# Reading a HEAT-repeat surface through changes in a minibinder

Target: HEAT repeat domain-containing protein from *Halopiger djelfimassiliensis*: IRDHISEQPPEKAADLYYGLIARGDDAYANRAFPVIAHHPDEKALHALLLCLWYDDPDLVPQALEVLRSLLETKPAFTENDQGFDQRKVLREIGNRIDSSEHPEIRIAAIETLADLEPADPSLVDRDHLIETIESALDDPDEDVRQAAGDALDRLE

Starting minibinder, the first current lead: MKKLNYKEAKQAVSRILKEDKDELFKLIKEAVDKGLSDDEIKQKMHDFYAKKFKERGLVADKKDLSDLVSRLWEHIKNVDGLLN

A model of the two together, with the target as the first chain:
């Protein structure tokens, strides 16, 4: 069944891939994330955000890359009561810095927030973003501490 | 019993989600099929996680767990195909 997803119309393929990553299935991640990136909607955003909750180093860095791309290329989003909120997305990314058990995920989240060039910069609370990255200066992992310091230097 | 702060509770929620996702999604689907309200579904998810925490010798502040469950449900409910 999953081997036939690429034979479906693009819209159908995206829907099937939403289900795969929303369930934390990493077997097709390399094929799924590019398709999702080209067919973004509110369900895609929630599937990507749910993917972050699995805290899987085989999924989360790619999910972060797609989320960054969406934040950078999609200006105004639909109504907040329609399930999408840029501040909610940024909070979920920031939560990876604070609560992920994997140093590589904490680093990827720091770099995602530091390198973000949002389509609508007025929706980013820059002081809160810096504060979130500053919290990683005390991270138990040396590489995470280094990434936080480097990110803060770039944001000055 | 080890009492978890919010960060530790979120880590445990994530681990349990990864380990027991089929059981969780079946519970949610049954609740949705019965027409239960969002609050009723969140209560079932809360009870699920509280039980899973207890099995692992863990406990979290009820307010923290309720917040984590509410945030998780927000994502699950908006991916309609997830439960089918």
């Amino acid at each position: 069944i999953r081997d036939h997803i690429s034979e479906q119309p693009p819209e159908k393929a995206a829907d099937l891939y939403y289900g795969l990553i929303a369930r934390g299935d990493d077997a097709y991640a390399n094929r799924a994330f590019p398709v999702i990136a080209h067919h973004p909607d509110e369900k895609a955003l929630h599937a990507l955000l749910l993917c972050l909750w699995y805290d899987d180093p085989d999924l989360v860095p790619q999910a972060l890359e797609v989320l960054r791309s969406l934040l950078e290329t999609k200006p105004a989003f639909t109504e907040n009561d329609q399930g999408f909120d840029q501040r909610k997305v940024l909070r979920e990314i920031g939560n990876r810095i604070d609560s992920s058990e994997h140093p590589e995920i904490r680093i990827a989240a720091i770099e995602t927030l530091a390198d973000l060039e949002p389509a609508d910069p007025s929706l980013v609370d820059r002081d809160h973003l810096i504060e979130t990255i500053e919290s990683a200066l005390d991270d138990p992992d040396e590489d995470v501490r280094q990434a936080a310091g480097d990110a803060l230097d770039r944001l000055e | 019993m080890k009492k978890l702060n919010y960060k530790e509770a979120k880590q445990a929620v994530s681990r349990i989600l990864k380990e027991d996702k089929d059981e969780l999604f079946k519970l949610i689907k049954e609740a949705v099929d019965k027409g239960l309200s969002d609050d009723e579904i969140k209560q079932k998810m809360h009870d699920f996680y509280a039980k899973k925490f207890k099995e692992r010798g863990l406990v979290a502040d009820k307010k923290d767990l309720s917040d984590l469950v509410s945030r998780l449900w927000e994502h699950i409910k908006n991916v309609d195909g997830l439960l089918n």

The structures and effects described here are computed by a structure prediction model, not measured, and may not reflect real binding.

## 1. Asn78→Thr

Binder residue Asn78 lies near the end of helix 3, where it packs against the target's His46. This swap replaces its amide with a smaller side chain that carries a hydroxyl and a methyl group.

The predicted effect is neutral, and the current lead stays as it is. Thr78 still packs against His46 and also reaches the target's Glu42. Both side chains are small and polar enough for this edge, which may be why little changes.

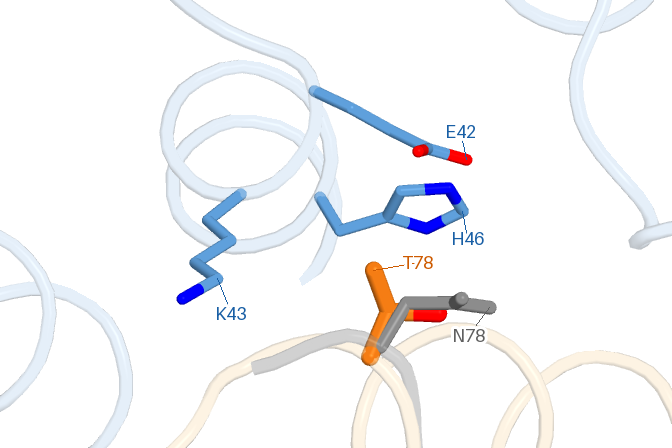
Asn78→Thr on the binder, with the old side chain in gray, the new one in orange, and target residues Glu42, Lys43 and His46 in blue. Here and below, any dashes link polar atoms that lie close in one sampled model; the discussion ignores those that don't recur across predictions.

## 2. Arg15→Gln, Phe25→His and Leu68→Glu

In the lead, Arg15 on helix 1 forms a salt bridge with target Glu101. Phe25, further along that helix, packs on target Arg23, and Leu68 on helix 3 packs on target Trp53. The three swaps remove a charge, replace one aromatic ring with a more polar one, and put an acid in place of a greasy side chain.

This variant is predicted to bind worse, so the lead is kept. Gln15 and Glu68 make only marginal contact with their old partners, while His25 still packs on Arg23. An acid facing Trp53 is a plausible part of the problem, but the three swaps can't be separated here.

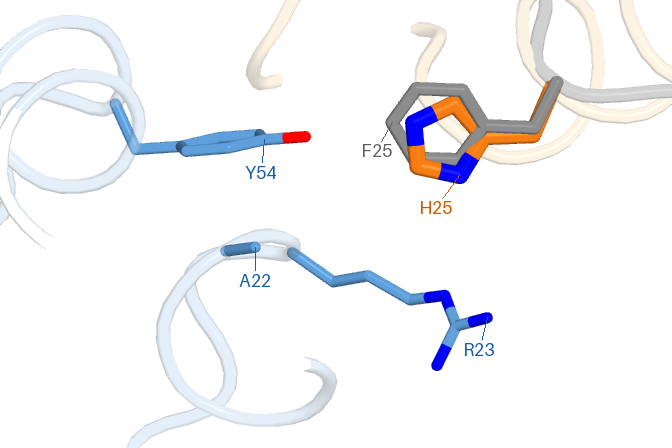
Phe25→His on the binder, near target residues Ala22, Arg23 and Tyr54.

## 3. Leu72→Gly

Leu72 sits in the middle of helix 3 and packs on target Trp53. Glycine takes away the whole side chain.

The modelled interaction gets weaker, and Leu72 stays in the lead. Contact with Trp53 all but vanishes at this position, and binder residues Leu17, Leu68 and His75 lose their packing on that tryptophan too. The likely reason is a hole in the nonpolar cluster around the ring.

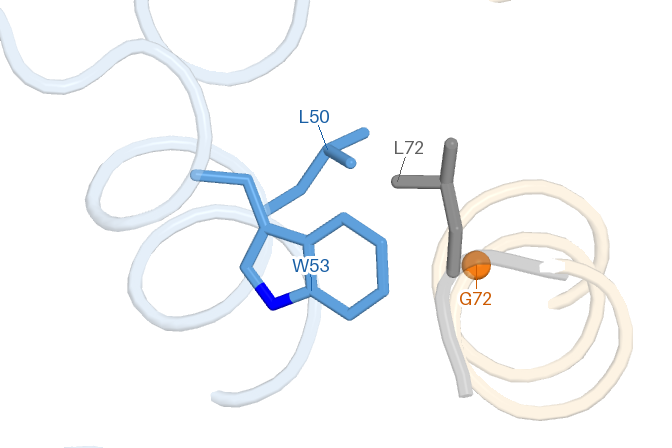
Leu72→Gly on the binder, beside target residues Leu50 and Trp53.

## 4. Leu17→Lys

Leu17, midway along helix 1, packs on target residues Trp53 and Tyr54. The swap exchanges a nonpolar side chain for a long, positively charged one.

The variant is expected to hurt binding badly, and the lead is unchanged. The binder moves to a shifted pose in which Lys17 has no steady partner on the target. New hydrogen bonds appear elsewhere, including Ser14 to target Arg96, but they don't rescue the prediction. A charged group is probably a poor fit between two aromatic side chains.

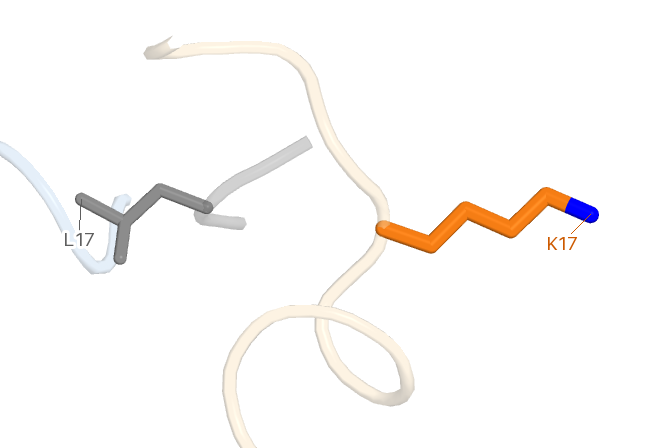
Leu17→Lys on the binder, with the old binder laid onto the new pose and no target residue close enough to be drawn.

## 5. Glu74→Met

Glu74 is on helix 3, at the rim of the interface, with only slight contact to target residues His46 and Gly83. Methionine removes its negative charge and offers a flexible nonpolar chain.

The swap is predicted to make no real difference, so it isn't carried forward. Met74 also has only slight contact with His46. With so little touching the target before or after, a small effect is unsurprising.

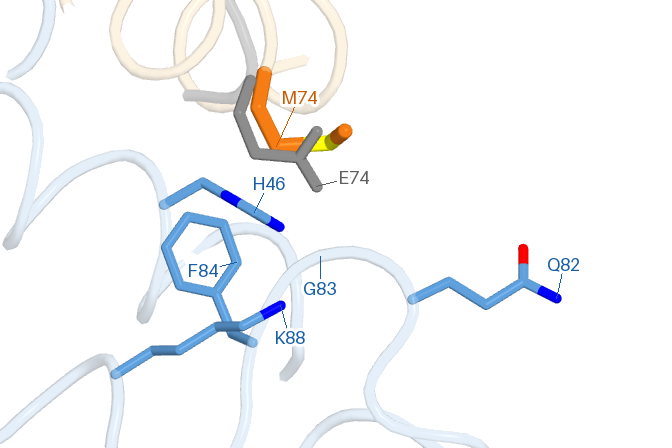
Glu74→Met on the binder, with target residues His46, Gln82, Gly83, Phe84 and Lys88.

## 6. Arg15→Thr, Lys18→Arg and Leu83→Gln

Here Arg15 again starts with its salt bridge to target Glu101. Lys18, one turn or so further along helix 1, lies loosely near target residues Tyr54 and Asp56, and Leu83, in the C-terminal tail, only grazes target Arg23.

Taken together, the swaps are predicted to be neutral; the lead doesn't change. Thr15 hydrogen-bonds to Glu101, and Arg18 forms its own salt bridge with that acid while hydrogen-bonding to the backbone of Tyr54. Gln83 finds no steady partner. One positive charge may be standing in for another opposite Glu101.

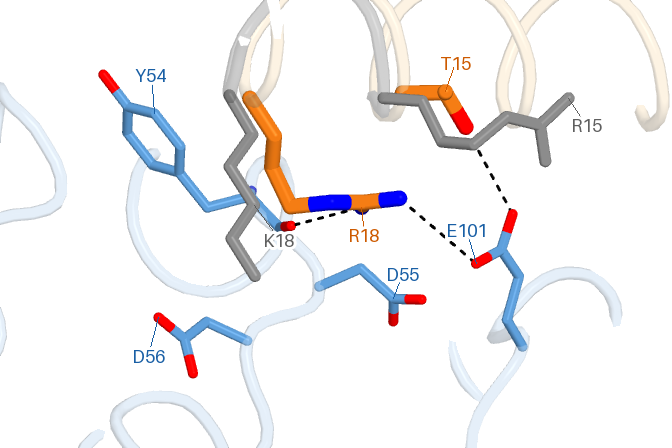
Lys18→Arg and Arg15→Thr on the binder, near target residues Tyr54, Asp55, Asp56 and Glu101.

## 7. Arg15→Gln, Lys18→Arg and Leu83→His

This variant touches the same three binder positions, starting from the same contacts: the Arg15 salt bridge to target Glu101, and the loose placements of Lys18 and Leu83. Now position 15 receives an uncharged amide and position 83 an imidazole.

Again the model expects about the same binding, and the lead is retained. Gln15 and His83 have no steady contacts, while Arg18 pairs with Glu101, packs on target Tyr54 and hydrogen-bonds to its backbone. As before, the charge supplied from position 18 may offset the one lost from position 15.

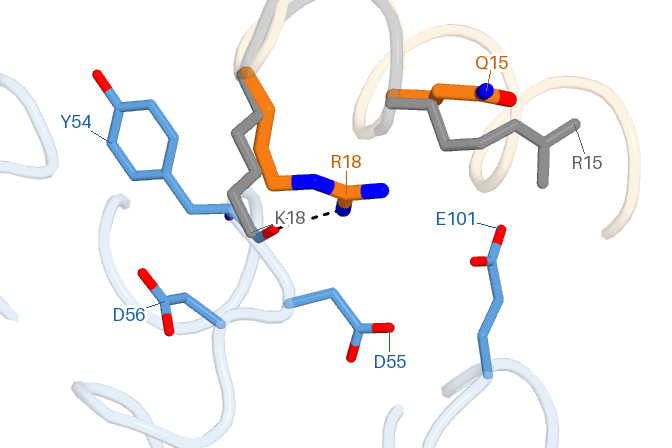
Lys18→Arg and Arg15→Gln on the binder, near target residues Tyr54, Asp55, Asp56 and Glu101.

## 8. Gln11→Asp, Ser14→Pro and Leu68→Ile

On helix 1, Gln11 hydrogen-bonds to the backbone of target Ser99 and packs on Ser99 and Glu101, while Ser14 hydrogen-bonds to the backbone of target Trp53. Leu68, on helix 3, packs on Trp53. The swaps bring in an acid, a proline inside a helix, and a differently branched nonpolar chain.

The predicted effect is negative, and none of the three is adopted. Asp11 keeps a hydrogen bond to Ser99, Pro14 packs on Trp53 but loses the polar link, and Ile68 still packs there. Proline commonly disturbs helices, so it is a reasonable suspect, though the combination hides each swap's share.

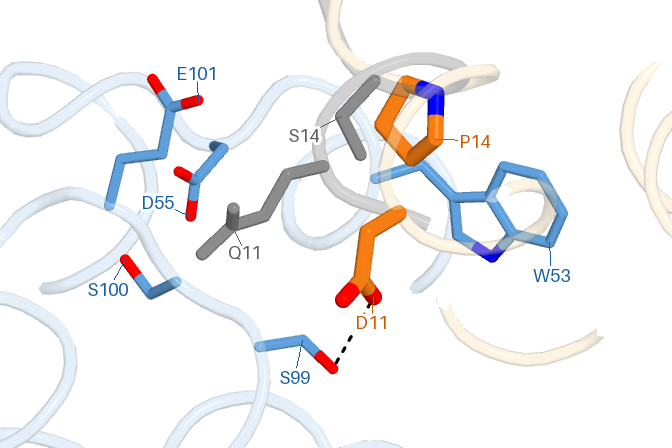
Gln11→Asp and Ser14→Pro on the binder, with target residues Trp53, Asp55, Ser99, Ser100 and Glu101.

## 9. Lys7→Arg

Lys7, near the start of helix 1, packs against target Asp98. Arginine preserves the positive charge in a larger side chain.

The prediction barely moves, leaving the lead as it was. Arg7 packs on Asp98 and extends to target Ser99. Because the charge facing the acid is the same, the added contact may count for little.

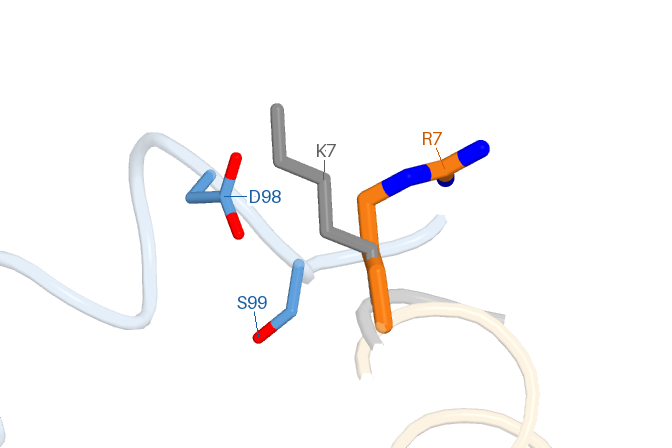
Lys7→Arg on the binder, with target residues Asp98 and Ser99.

## 10. Leu17→Gln

The edit returns to Leu17 and its packing on target residues Trp53 and Tyr54. This time the replacement is polar but uncharged.

The modelled interaction becomes far weaker, so leucine remains. Gln17 still packs on Tyr54 but no longer on Trp53, and packing by binder residues Lys7, Lys10 and Gln11 is lost as well. An amide is likely a poor substitute for a nonpolar side chain here, even without a charge.

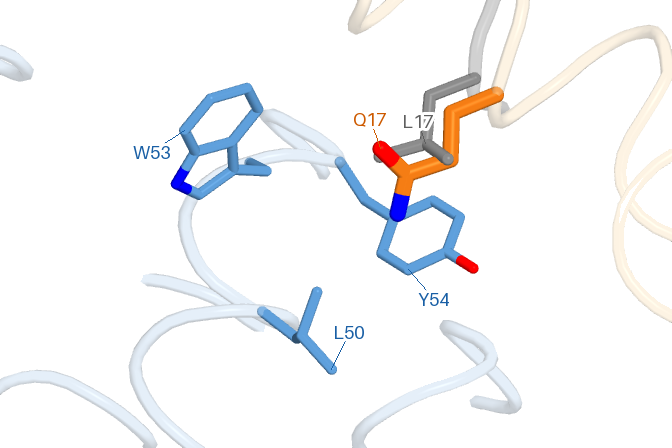
Leu17→Gln on the binder, beside target residues Leu50, Trp53 and Tyr54.

## 11. Lys7→Gln, Arg15→Lys and Leu68→Phe

Lys7 packs on target Asp98, Arg15 forms a salt bridge with target Glu101, and Leu68 packs on target Trp53. The variant removes the first charge, keeps the second on a different side chain, and places an aromatic ring at the third position.

It is predicted to perform about as well as the lead, which stays in place. Gln7 still packs on Asp98, Lys15 has only faint contact with Glu101, and Phe68 packs on Trp53. Keeping a nonpolar group against Trp53 may help hold the balance, but the swaps weren't tested separately.

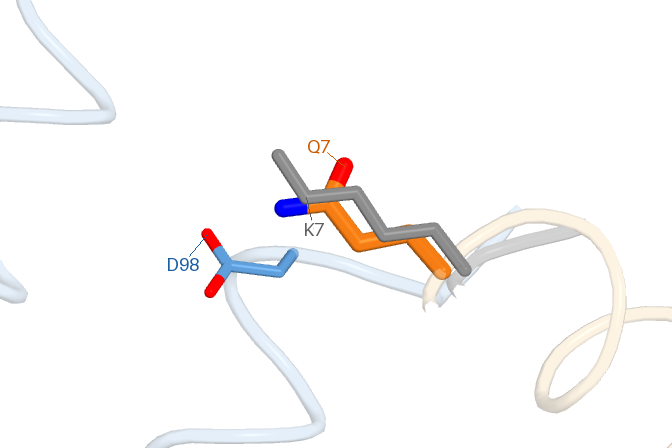
Lys7→Gln on the binder, near target residue Asp98.

## 12. Glu74→Gln

Glu74 makes slight contact with target residues His46 and Gly83. Glutamine keeps nearly the same size while removing the charge.

The expected effect is negligible, and glutamate is kept. Gln74 lies loosely near target residues His46 and Gln82. This rim position seems tolerant, probably because its side chain has little hold on the target.

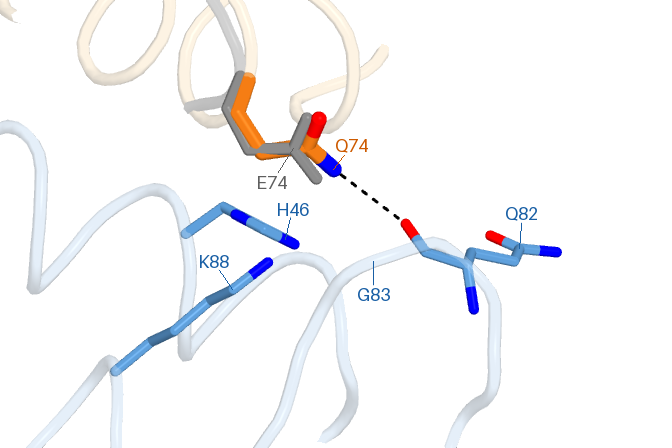
Glu74→Gln on the binder, with target residues His46, Gln82, Gly83 and Lys88.

## 13. Leu82→Met

Leu82, in the C-terminal loop, packs on target residues Ala22 and Arg23, and its backbone hydrogen-bonds to Arg23. Methionine is also nonpolar, but longer and more flexible.

This swap is predicted to be neutral, so the lead carries on unchanged. Met82 keeps those contacts and adds packing on target residues Gly19 and Leu50, while binder Lys10 loses its packing on target Asn95. The contacts alone don't explain why the wider reach brings no gain.

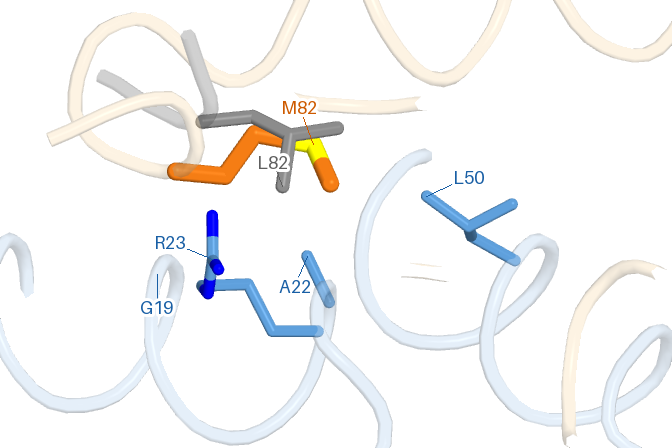
Leu82→Met on the binder, with target residues Gly19, Ala22, Arg23 and Leu50.

## 14. Lys18→Thr, Leu72→Phe and Asp80→Tyr

Lys18 lies loosely near target residues Tyr54 and Asp56, Leu72 packs on target Trp53, and Asp80, in the loop after helix 3, forms a salt bridge with target Lys43. The swaps shorten the first, put a bulky ring at the second, and replace the acid at the third.

The combination is predicted to bind worse and is set aside. Thr18 hydrogen-bonds to the backbone of target Asp55, and Phe72 packs on both Leu50 and Trp53, but Tyr80 has no steady contact. Losing the charge pair with Lys43 may contribute, though no single swap can be blamed.

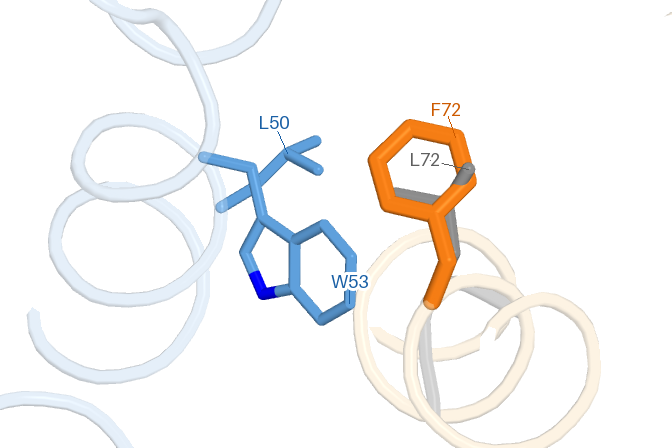
Leu72→Phe on the binder, beside target residues Leu50 and Trp53.

## 15. Arg71→Met

Arg71, on helix 3, packs on target residues Trp53 and Arg91 and forms a salt bridge with target Glu92. It also sits close to Arg91, which has the same charge. Methionine removes the positive charge but keeps a long side chain.

The variant is predicted to bind better, and Met71 enters the current lead. It packs on Trp53 and Glu92, while neighbouring His75 gains packing on target residues His46 and Glu92. Relief of the repulsion with Arg91 may outweigh the lost salt bridge.

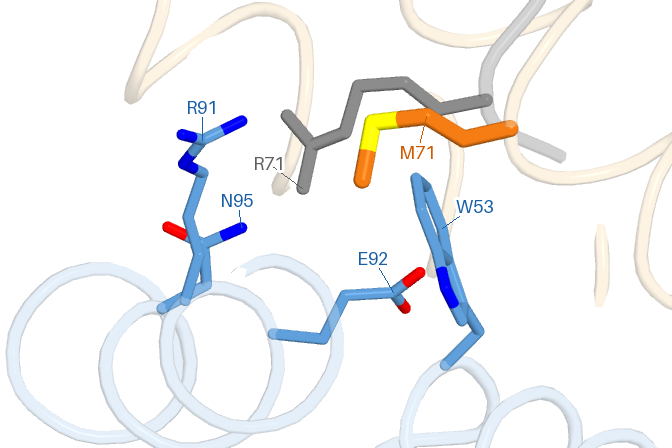
Arg71→Met on the binder, with target residues Trp53, Arg91, Glu92 and Asn95.

## 16. Lys10→Met, Ser14→Asn and Asn78→Thr

These swaps are made on the lead containing Met71. Lys10 packs on target residues Trp53, Asn95 and Ser99; Ser14 hydrogen-bonds to the backbone of Trp53; and Asn78 packs on target His46.

Together they are predicted to be beneficial, and all three join Met71 in the current lead. Met10 packs on the same three residues without a charge. Asn14 keeps the bond to Trp53's backbone, packs on its ring and adds a hydrogen bond to target Arg96. Thr78 touches Glu42 and His46. Asn78→Thr was neutral alone in the starting design, so the gain more likely involves positions 10 and 14, whose shares remain unknown.

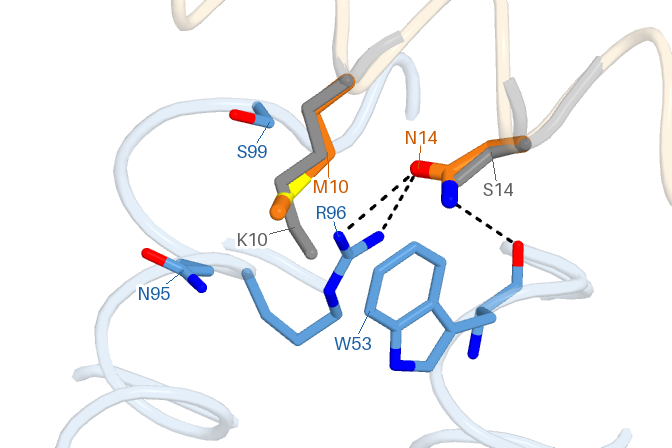
Lys10→Met and Ser14→Asn on the binder, near target residues Trp53, Asn95, Arg96 and Ser99.

## 17. Gln11→Ser, Leu17→Trp and Lys18→Phe

In this lead, Gln11 hydrogen-bonds to the backbone of target Ser99 and packs on it, Leu17 packs on target residues Trp53 and Tyr54, and Lys18 lies loosely near Tyr54. The variant shortens the first side chain and introduces two large aromatic ones.

The predicted effect is strongly negative, and the lead survives intact. The model doesn't settle on a trustworthy placement for this variant, so its new contacts can't be read. Added bulk at positions 17 and 18 may be hard to accommodate, but that remains a guess.

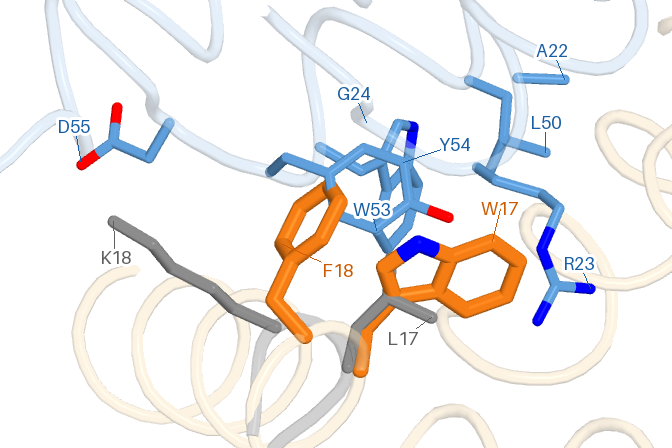
Leu17→Trp and Lys18→Phe on the binder, laid onto the earlier design's pose, with target residues Ala22, Arg23, Gly24, Leu50, Trp53, Tyr54 and Asp55.

## The final design

The overall best is the lead from trial 16, carrying Lys10→Met, Ser14→Asn, Arg71→Met and Asn78→Thr. It is predicted to bind better than the starting design, with a confidently modelled interface.

Final minibinder: MKKLNYKEAMQAVNRILKEDKDELFKLIKEAVDKGLSDDEIKQKMHDFYAKKFKERGLVADKKDLSDLVSMLWEHIKTVDGLLN

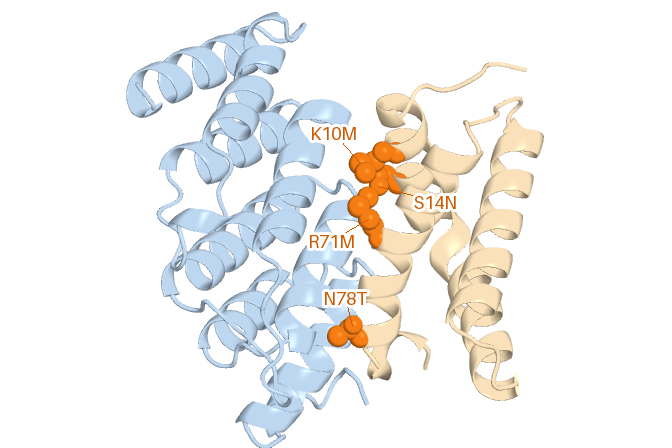
The whole final complex, with the target in pale blue, the binder in pale orange, and the side chains that differ from the start shown as orange spheres.

## What this target wants from a binder

The predictions favor a nonpolar surface from helices 1 and 3 around target Trp53. Leu17 is the clearest requirement: lysine and glutamine each hurt badly alone, and tryptophan failed within a combination. Leu72 also matters, since glycine weakens the prediction; phenylalanine there appeared only in a losing combination. At position 68, a nonpolar side chain seems sensible, but the evidence is mixed and never isolated.

Near target Arg91, an uncharged, flexible methionine at position 71 is favored over arginine. Methionine at position 10 and asparagine at position 14 are promising as a pair, the latter combining packing on Trp53 with polar contacts.

Around this core, polar and charged partners suit the edges. Asp80 can pair with target Lys43, and a positive charge from position 15 or 18 can face target Glu101, although neither pairing is proven essential. Positions 7, 74, 78 and 82 tolerate the modest single swaps tried.

The main things to avoid are polar or charged replacements at Leu17 and loss of the side chain at Leu72. Proline at position 14, an acid at position 68 and large aromatics at positions 17 and 18 also deserve caution, though each was seen only alongside other swaps.